The target is an HTH domain-containing protein from Faecalimonas umbilicata.

Target sequence: MSFQERLVIEKLYKNNMNLSEMNALAGILNRNRVTVYREIMKNTNNGMELYDARKAQKRFLEEQNKRVQIKKEKRNKNVQRVEELLVLSPTIKQKEIAEIIGCSRSTVANYMKQIRLKEEEEKA

Starting minibinder sequence: SERDFERMFNIGPEILFGLNSSRLSEEEKDEIKDIVYDILEAFDRGRGTARDRRIMEAALRLVREKSQ

Co-folded model of the target and the binder:
């Protein structure tokens, strides 16, 4: 949802909107009404506060950054698990690694590439 | 149906507003929020069931019981 869409919500949202009013707001935004309702409740403390578009935008950006960090941490953990498996079983196949970790073969190949690059940097 | 969605939509806000004053944990509050949104989406798409309605009503009862 764009900041401009959030400004429309800020202007038009009123406490205790009924379904007809929610349908109209969702129609103006050209968005699914449950999606719009969820956005509003998330950013009004479940309807107890006014919707503040700048505060909602800030929260959205912070949540995006958190998802990026969680994804990065998961990747780092999986790369470490691949390193450990290669130490324990040097002849292990990429298919077997993928089954153990619960990811695709292509993802395993990317992790192994990352491991090789890291080893090359450590030698420098 | 649209009438079924409207019924759920009218219950949803009471659950969500009640969470603000409830003694429920933050994890329980988040779980209840997800349930409310999932059920609203199911009824919006015409896939809502009698079980979904009973879950929504049970959530309302739980929030009322945990209200201060």
């Amino acid at each position: 949802m764009s900041f401009q869409e959030r400004l429309v919500i800020e202007k038009l949202y009123k406490n205790n909107m009924n379904l007809s009013e929610m349908n109209a707001l969702a129609g103006i935004l050209n968005r699914n009404r449950v999606t719009v309702y969820r956005e509003i409740m998330k950013n009004t403390n479940n309807g107890m506060e006014l919707y503040d578009a700048r505060k909602a935008q800030k929260r959205f950006l912070e949540e995006q950054n958190k998802r990026v960090q969680i994804k990065k941490e998961k990747r780092n953990k999986n790369v470490q698990r691949v390193e450990e498996l290669l130490v324990l079983s040097p002849t292990i196949k990429q298919k077997e690694i993928a089954e153990i970790i619960g990811c695709s073969r292509s993802t395993v190949a990317n992790y192994m590439k990352q491991i090789r690059l890291k080893e090359e940097e450590e030698k420098a | 149906s649209e009438r079924d969605f409207e019924r759920m939509f009218n219950i949803g806000p009471e659950i969500l507003f009640g969470l603000n004053s409830s003694r429920l944990s933050e994890e329980e509050k988040d779980e209840i929020k997800d349930i409310v949104y999932d059920i609203l989406e199911a009824f919006d798409r015409g896939r809502g069931t009698a079980r979904d309605r009973r879950i929504m009503e049970a959530a309302l009862r739980l929030v009322r019981e945990k209200s201060q």

All structures and binding outcomes described here were predicted by computation, and none was measured.

The first variant changed the binder's Tyr37 to Leu and Glu41 to Asp, both in its second helix, and was predicted to bind more weakly than the starting design. The binder's tyrosine had rested against the target's own Tyr37 and Arg38, while Glu41 had only grazed target Val34 and Arg38. The variant could not be placed reliably on the target. Losing the aromatic ring or shortening the acidic side chain could each have been responsible, and neither mutation was kept.

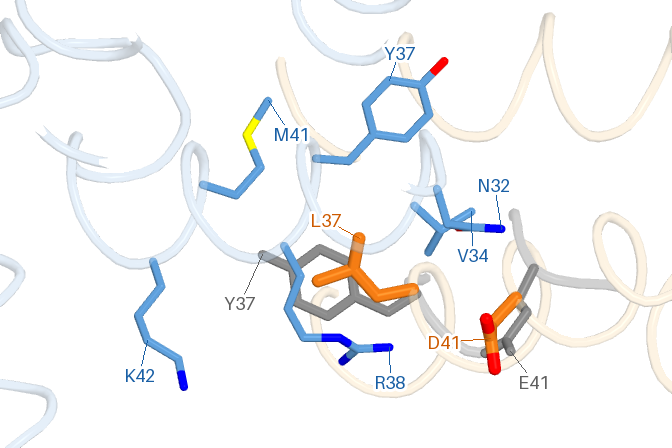
Binder Tyr37 to Leu and Glu41 to Asp near target Val34, Tyr37 and Arg38, with old side chains in gray, new ones in orange and target residues in blue. The close-ups each come from a single predicted structure, whose polar contacts are dashed; some don't hold up in repeat predictions, and the text doesn't count them.

Changing Phe17 to Val, in the binder's first helix, gave a variant predicted to bind more tightly. The phenylalanine had made only glancing contact with Asn46 in a target loop, whereas the valine settled against Met48. A compact hydrophobic group may have fitted beside this loop more easily than a large ring. This variant became the best design so far.

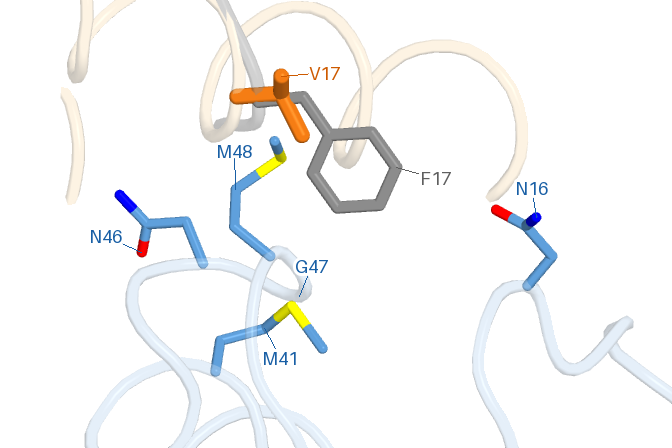
Binder Phe17 to Val, with target Met41, Asn46 and Met48.

With Phe5 to Asp, also in the first helix, the binder was predicted to bind far more weakly than the best design so far. The ring had lain against target Leu19, Val34 and Arg33, and without it no dependable binding arrangement emerged. Aspartate might seem a natural partner for an arginine, but it is short, charged and costly to bury. The result suggested that this patch needed nonpolar cover more than another negative charge.

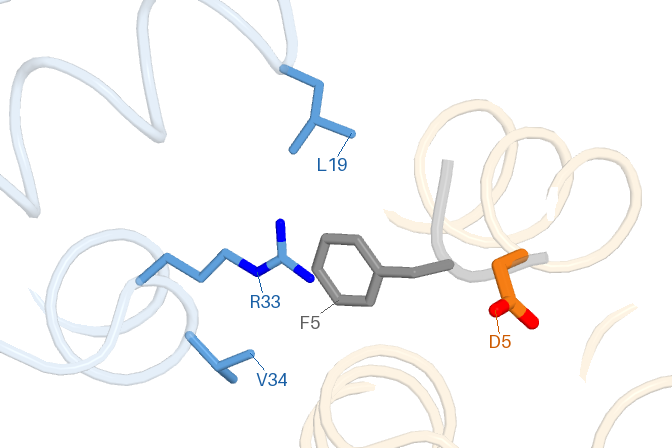
Binder Phe5 to Asp, laid onto the earlier design's pose, with target Leu19, Arg33 and Val34.

The next variant combined Glu2 to Tyr in the first helix with Asp44 to Gln in the second, and it was expected to bind much more weakly. Both acids had formed salt bridges with target Arg33. Asp44 had also hydrogen-bonded to target Asn32 and fitted against Arg33 and Val34. The modelled complex became uncertain, plausibly because the arginine lost both of its charged partners at once, although the cost could not be divided between the mutations.

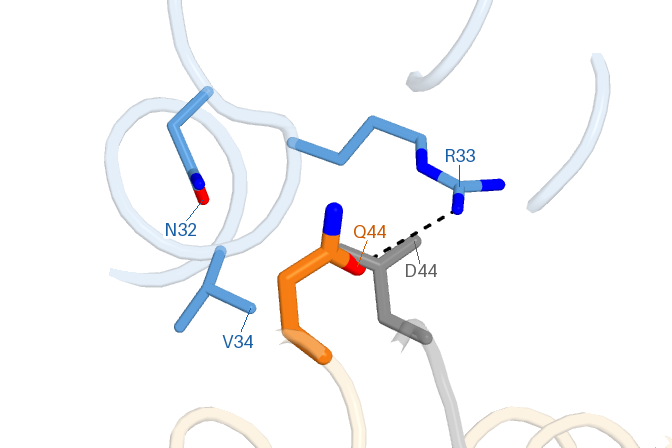
Binder Asp44 to Gln, with target Asn32, Arg33 and Val34.

Phe9 to Trp together with Asn20 to Gln, both in the first helix, also left the binder predicted to bind far more weakly. Phe9 had nestled among target Leu19, Met22 and Tyr37, and Asn20 had made hydrogen bonds to Asn46 and the backbone of Asn45. The variant had no well-defined position on the target. Each mutation preserved the chemistry but enlarged the side chain, so a crowded ring or an amide that overshot its partners could have explained the loss.

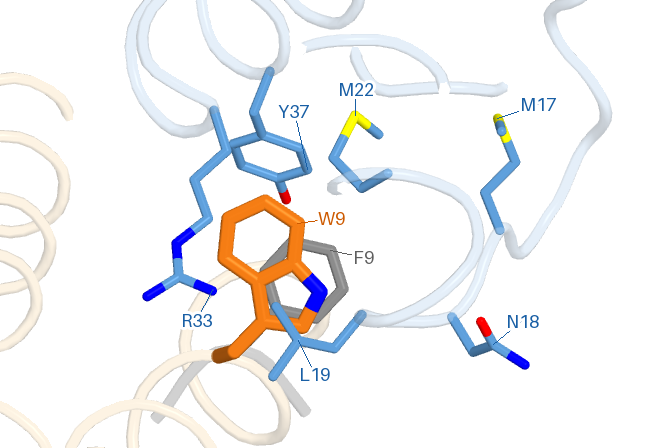
Binder Phe9 to Trp, with target Leu19, Met22, Arg33 and Tyr37.

A variant carrying Lys33 to Arg and Asp38 to His in the second helix was predicted to bind more weakly. The original residues had just reached target Asn46 and Arg38, respectively, and neither replacement held a consistent contact. Elsewhere, binder Phe9 gained contact with target Asn18 and binder Pro13 moved closer to target Tyr37, but Asn20 lost its hydrogen bond to the backbone of target Asn45. The added packing apparently did not make up for the lost polar contacts.

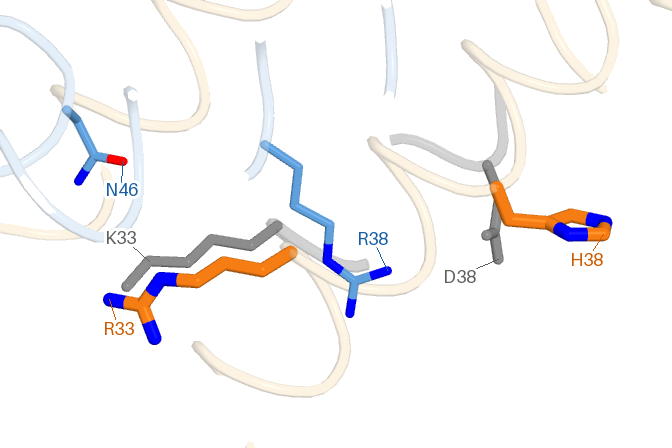
Binder Lys33 to Arg and Asp38 to His, with target Arg38 and Asn46.

When Glu6 in the first helix was changed to Ser, the binder was predicted to bind about as tightly as before. Glutamate had leaned on target Leu19, which the smaller serine only brushed. Neither the negative charge nor the full contact seemed essential here. The best design so far retained Glu6.

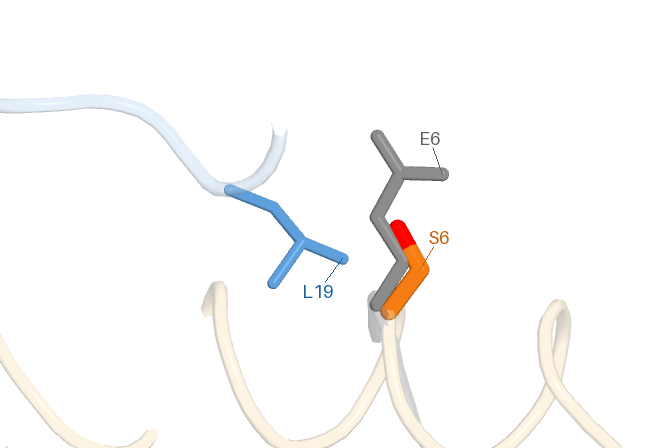
Binder Glu6 to Ser, with target Leu19.

At the same position, Glu6 to Asp produced a binder expected to bind more weakly. In place of a defined contact with target Leu19, the prediction gave an unreliable complex. Shortness alone could not account for this, since serine had been tolerated. Aspartate holds its charge close to the backbone, which may have been awkward beside a leucine.

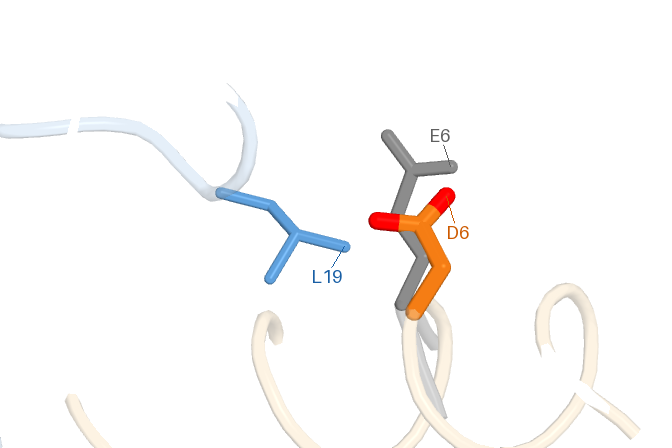
Binder Glu6 to Asp, with target Leu19.

Shortening Glu2 to Asp likewise gave a variant predicted to bind more weakly. The salt bridge from the start of the first helix to target Arg33 dwindled to a marginal contact. The charge was unchanged, so the extra methylene group of glutamate was probably needed to bring the carboxylate within reach of the arginine.

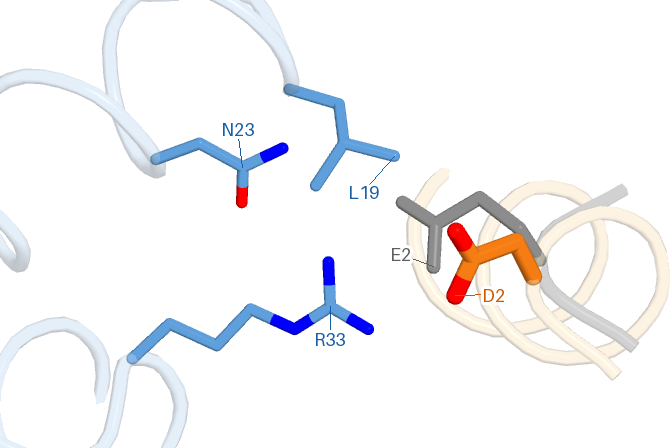
Binder Glu2 to Asp, with target Leu19, Asn23 and Arg33.

The Glu6 to Leu variant was predicted to bind far more weakly. A leucine facing target Leu19 might have been expected to improve on the glutamate's packing, yet the binder no longer took up a trustworthy position. The contacts did not explain the loss, but a hydrophobic neighbor was evidently no guarantee that a hydrophobic mutation would help.

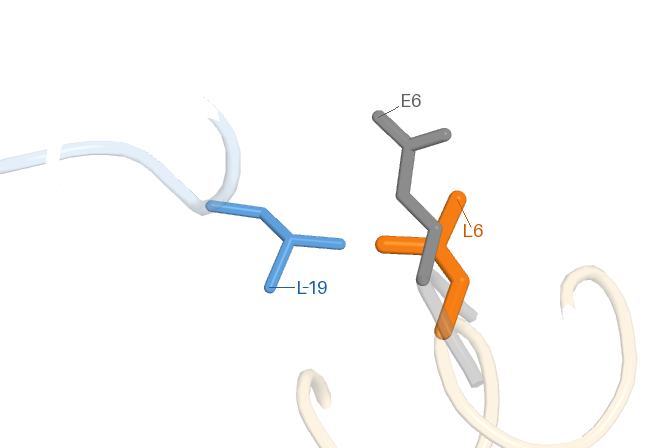
Binder Glu6 to Leu, with target Leu19.

Pairing Asn20 to Gln with Tyr37 to His made a binder that was predicted to bind much more weakly. The mutations altered the amide that hydrogen-bonded to target Asn45 and Asn46 and the ring that lay against target Tyr37 and Arg38, and the resulting complex was poorly defined. Histidine offers a smaller, more polar packing surface than tyrosine. Glutamine at position 20 had now appeared in two strongly unfavorable variants, but never alone, so its role remained unproven.

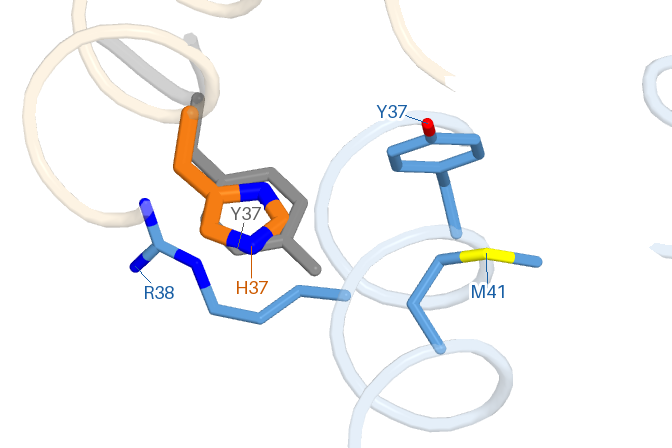
Binder Tyr37 to His, with target Tyr37, Arg38 and Met41.

After Glu2 to Trp, the binder was again expected to bind far more weakly. Tryptophan could not replace the salt bridge to target Arg33, and no convincing placement was found. Aromatic rings can stack on arginine, but the tyrosine, aspartate and tryptophan variants together suggested that this position needed both negative charge and reach.

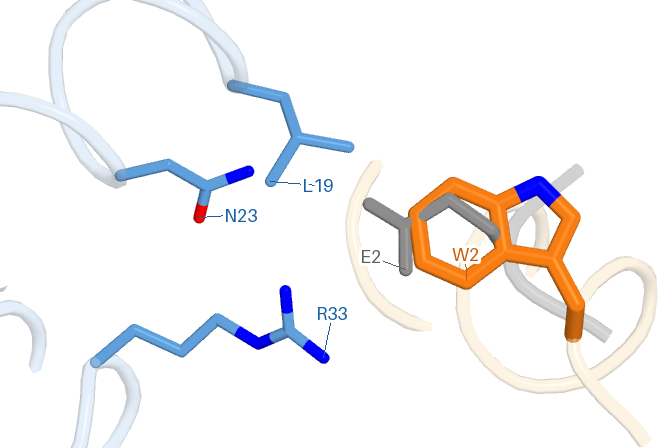
Binder Glu2 to Trp, with target Leu19, Asn23 and Arg33.

A variant with Glu6 to Trp and Tyr37 to Leu was predicted to bind far more weakly as well. It put a bulky ring where glutamate had met target Leu19 and removed the ring that had met target Tyr37 and Arg38, leaving the binding geometry unresolved. Both mutations resembled earlier unfavorable changes, and either could have contributed.

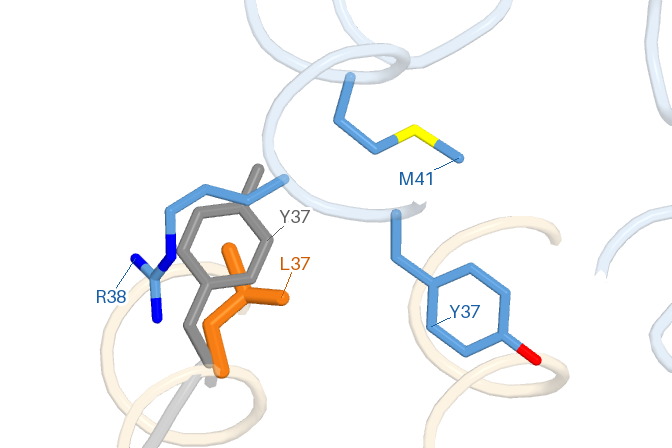
Binder Tyr37 to Leu, with target Tyr37, Arg38 and Met41.

Gly12 to Tyr in the first helix, combined with Leu40 to Ser in the second, yielded a binder predicted to bind much more weakly. Gly12 had sat at the edge of contact with target Tyr37, and Leu40 had covered that residue and Val34. The variant's position on the target was uncertain. The new ring may have lacked room, or serine may have left a gap in the hydrophobic center of the interface.

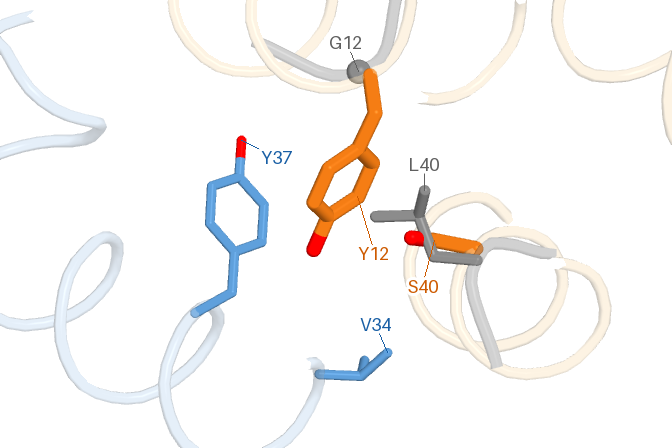
Binder Leu40 to Ser and Gly12 to Tyr, laid onto the earlier design's pose, with target Val34 and Tyr37.

Made on its own, Lys33 to Arg gave a variant predicted to bind more weakly. The lysine's faint contact with target Asn46 disappeared, and binder Phe9 and Pro13 again gained packing against target Asn18 and Tyr37. This time binder Leu16 lost its backbone hydrogen bond to Asn46. Arginine was therefore unfavorable even without the mutation at position 38, perhaps because its larger charged group disturbed the fit of the target loop.

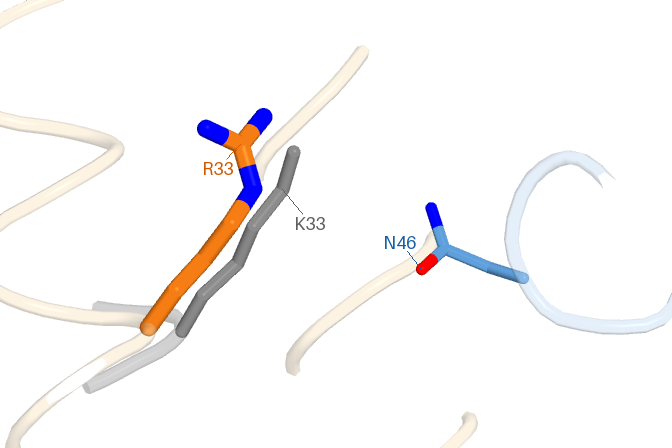
Binder Lys33 to Arg, with target Asn46.

The variant with Ser21 to Thr and Tyr37 to Phe was predicted to bind more tightly. Position 21, in the first helix, had no lasting contact with the target in either form. The phenylalanine kept the tyrosine's contacts with target Tyr37 and Arg38 and added one with Met41. Removing the hydroxyl while keeping the six-membered ring may have allowed closer nonpolar packing, though the threonine could have helped indirectly. Both mutations joined Val17 in the new best design so far.

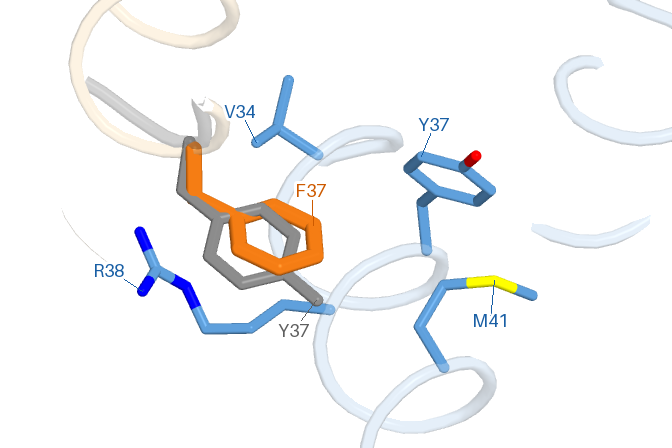
Binder Tyr37 to Phe, with target Val34, Tyr37, Arg38 and Met41.

Introducing Pro13 to His and Lys33 to Glu into that design gave a binder expected to bind more tightly still. Proline in the first helix had by then been making only slight contact with target Tyr37, whereas histidine hydrogen-bonded to it and lay against both it and Met41. Glu33 turned a faint contact with target Asn46 into a hydrogen bond. Binder Asn20 gave up its own bond to Asn46 but gained contact with Met48, while Phe9 lost contact with target Met22 and Val17 with Met48. The new interactions seemingly outweighed these losses, although neither mutation could be credited alone. Both were carried forward.

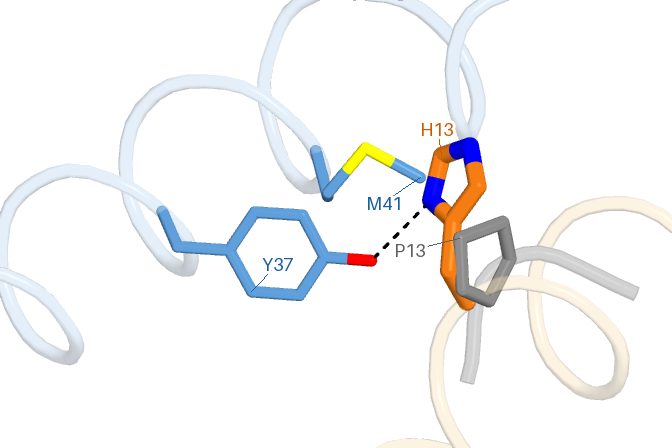
Binder Pro13 to His, with target Tyr37 and Met41.

With Glu6 to Lys, predicted binding was essentially unchanged from the best design so far. Lysine lay against target Leu19 as glutamate had, presumably through the methylene groups that both possess. The sign of the charge appeared to matter little, and Glu6 was retained.

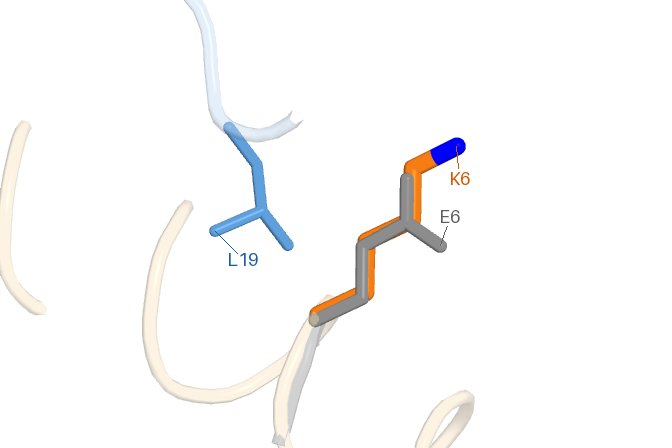
Binder Glu6 to Lys, with target Leu19.

The best design overall carried Pro13 to His, Phe17 to Val, Ser21 to Thr, Lys33 to Glu and Tyr37 to Phe. It was predicted to bind far more tightly than the starting design, with a confidently modelled interface. In that model, binder Phe37 also reached target Lys42, and binder Asp34 and Glu41 formed salt bridges with target Lys42 and Arg38, respectively.

Final minibinder sequence: SERDFERMFNIGHEILVGLNTSRLSEEEKDEIEDIVFDILEAFDRGRGTARDRRIMEAALRLVREKSQ

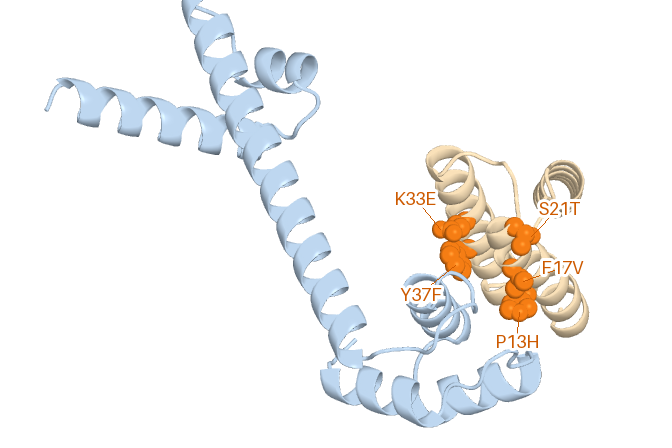
The whole final complex, with the target in pale blue, the binder in pale orange and side chains that differ from the start as orange spheres.

For this target, the predictions favored a hydrophobic center bordered by well-placed polar groups. Binder Phe5, Phe9, Leu16, Phe37 and Leu40 covered the helical surface formed by target Leu19, Val34, Tyr37 and Met41, and His13 added both packing and a hydrogen bond to target Tyr37. Acids answered the target's basic residues, with Glu2 and Asp44 at Arg33, Glu41 at Arg38 and Asp34 at Lys42. Along the target loop from Asn45 to Met48, the favored binder offered hydrogen bonds from Asn20, Glu33 and the backbone of Leu16, with a compact valine at position 17. Position 6 tolerated glutamate, lysine or serine.

Among single mutations in the binder, the predictions disfavored aspartate at position 5, aspartate or tryptophan at 2, aspartate or leucine at 6, and arginine at 33. Less certainly, because these changes came in pairs, they argued against larger side chains at 9, 12 and 20, serine at 40, a neutral residue at 44, and leucine or histidine in place of the six-membered ring at 37.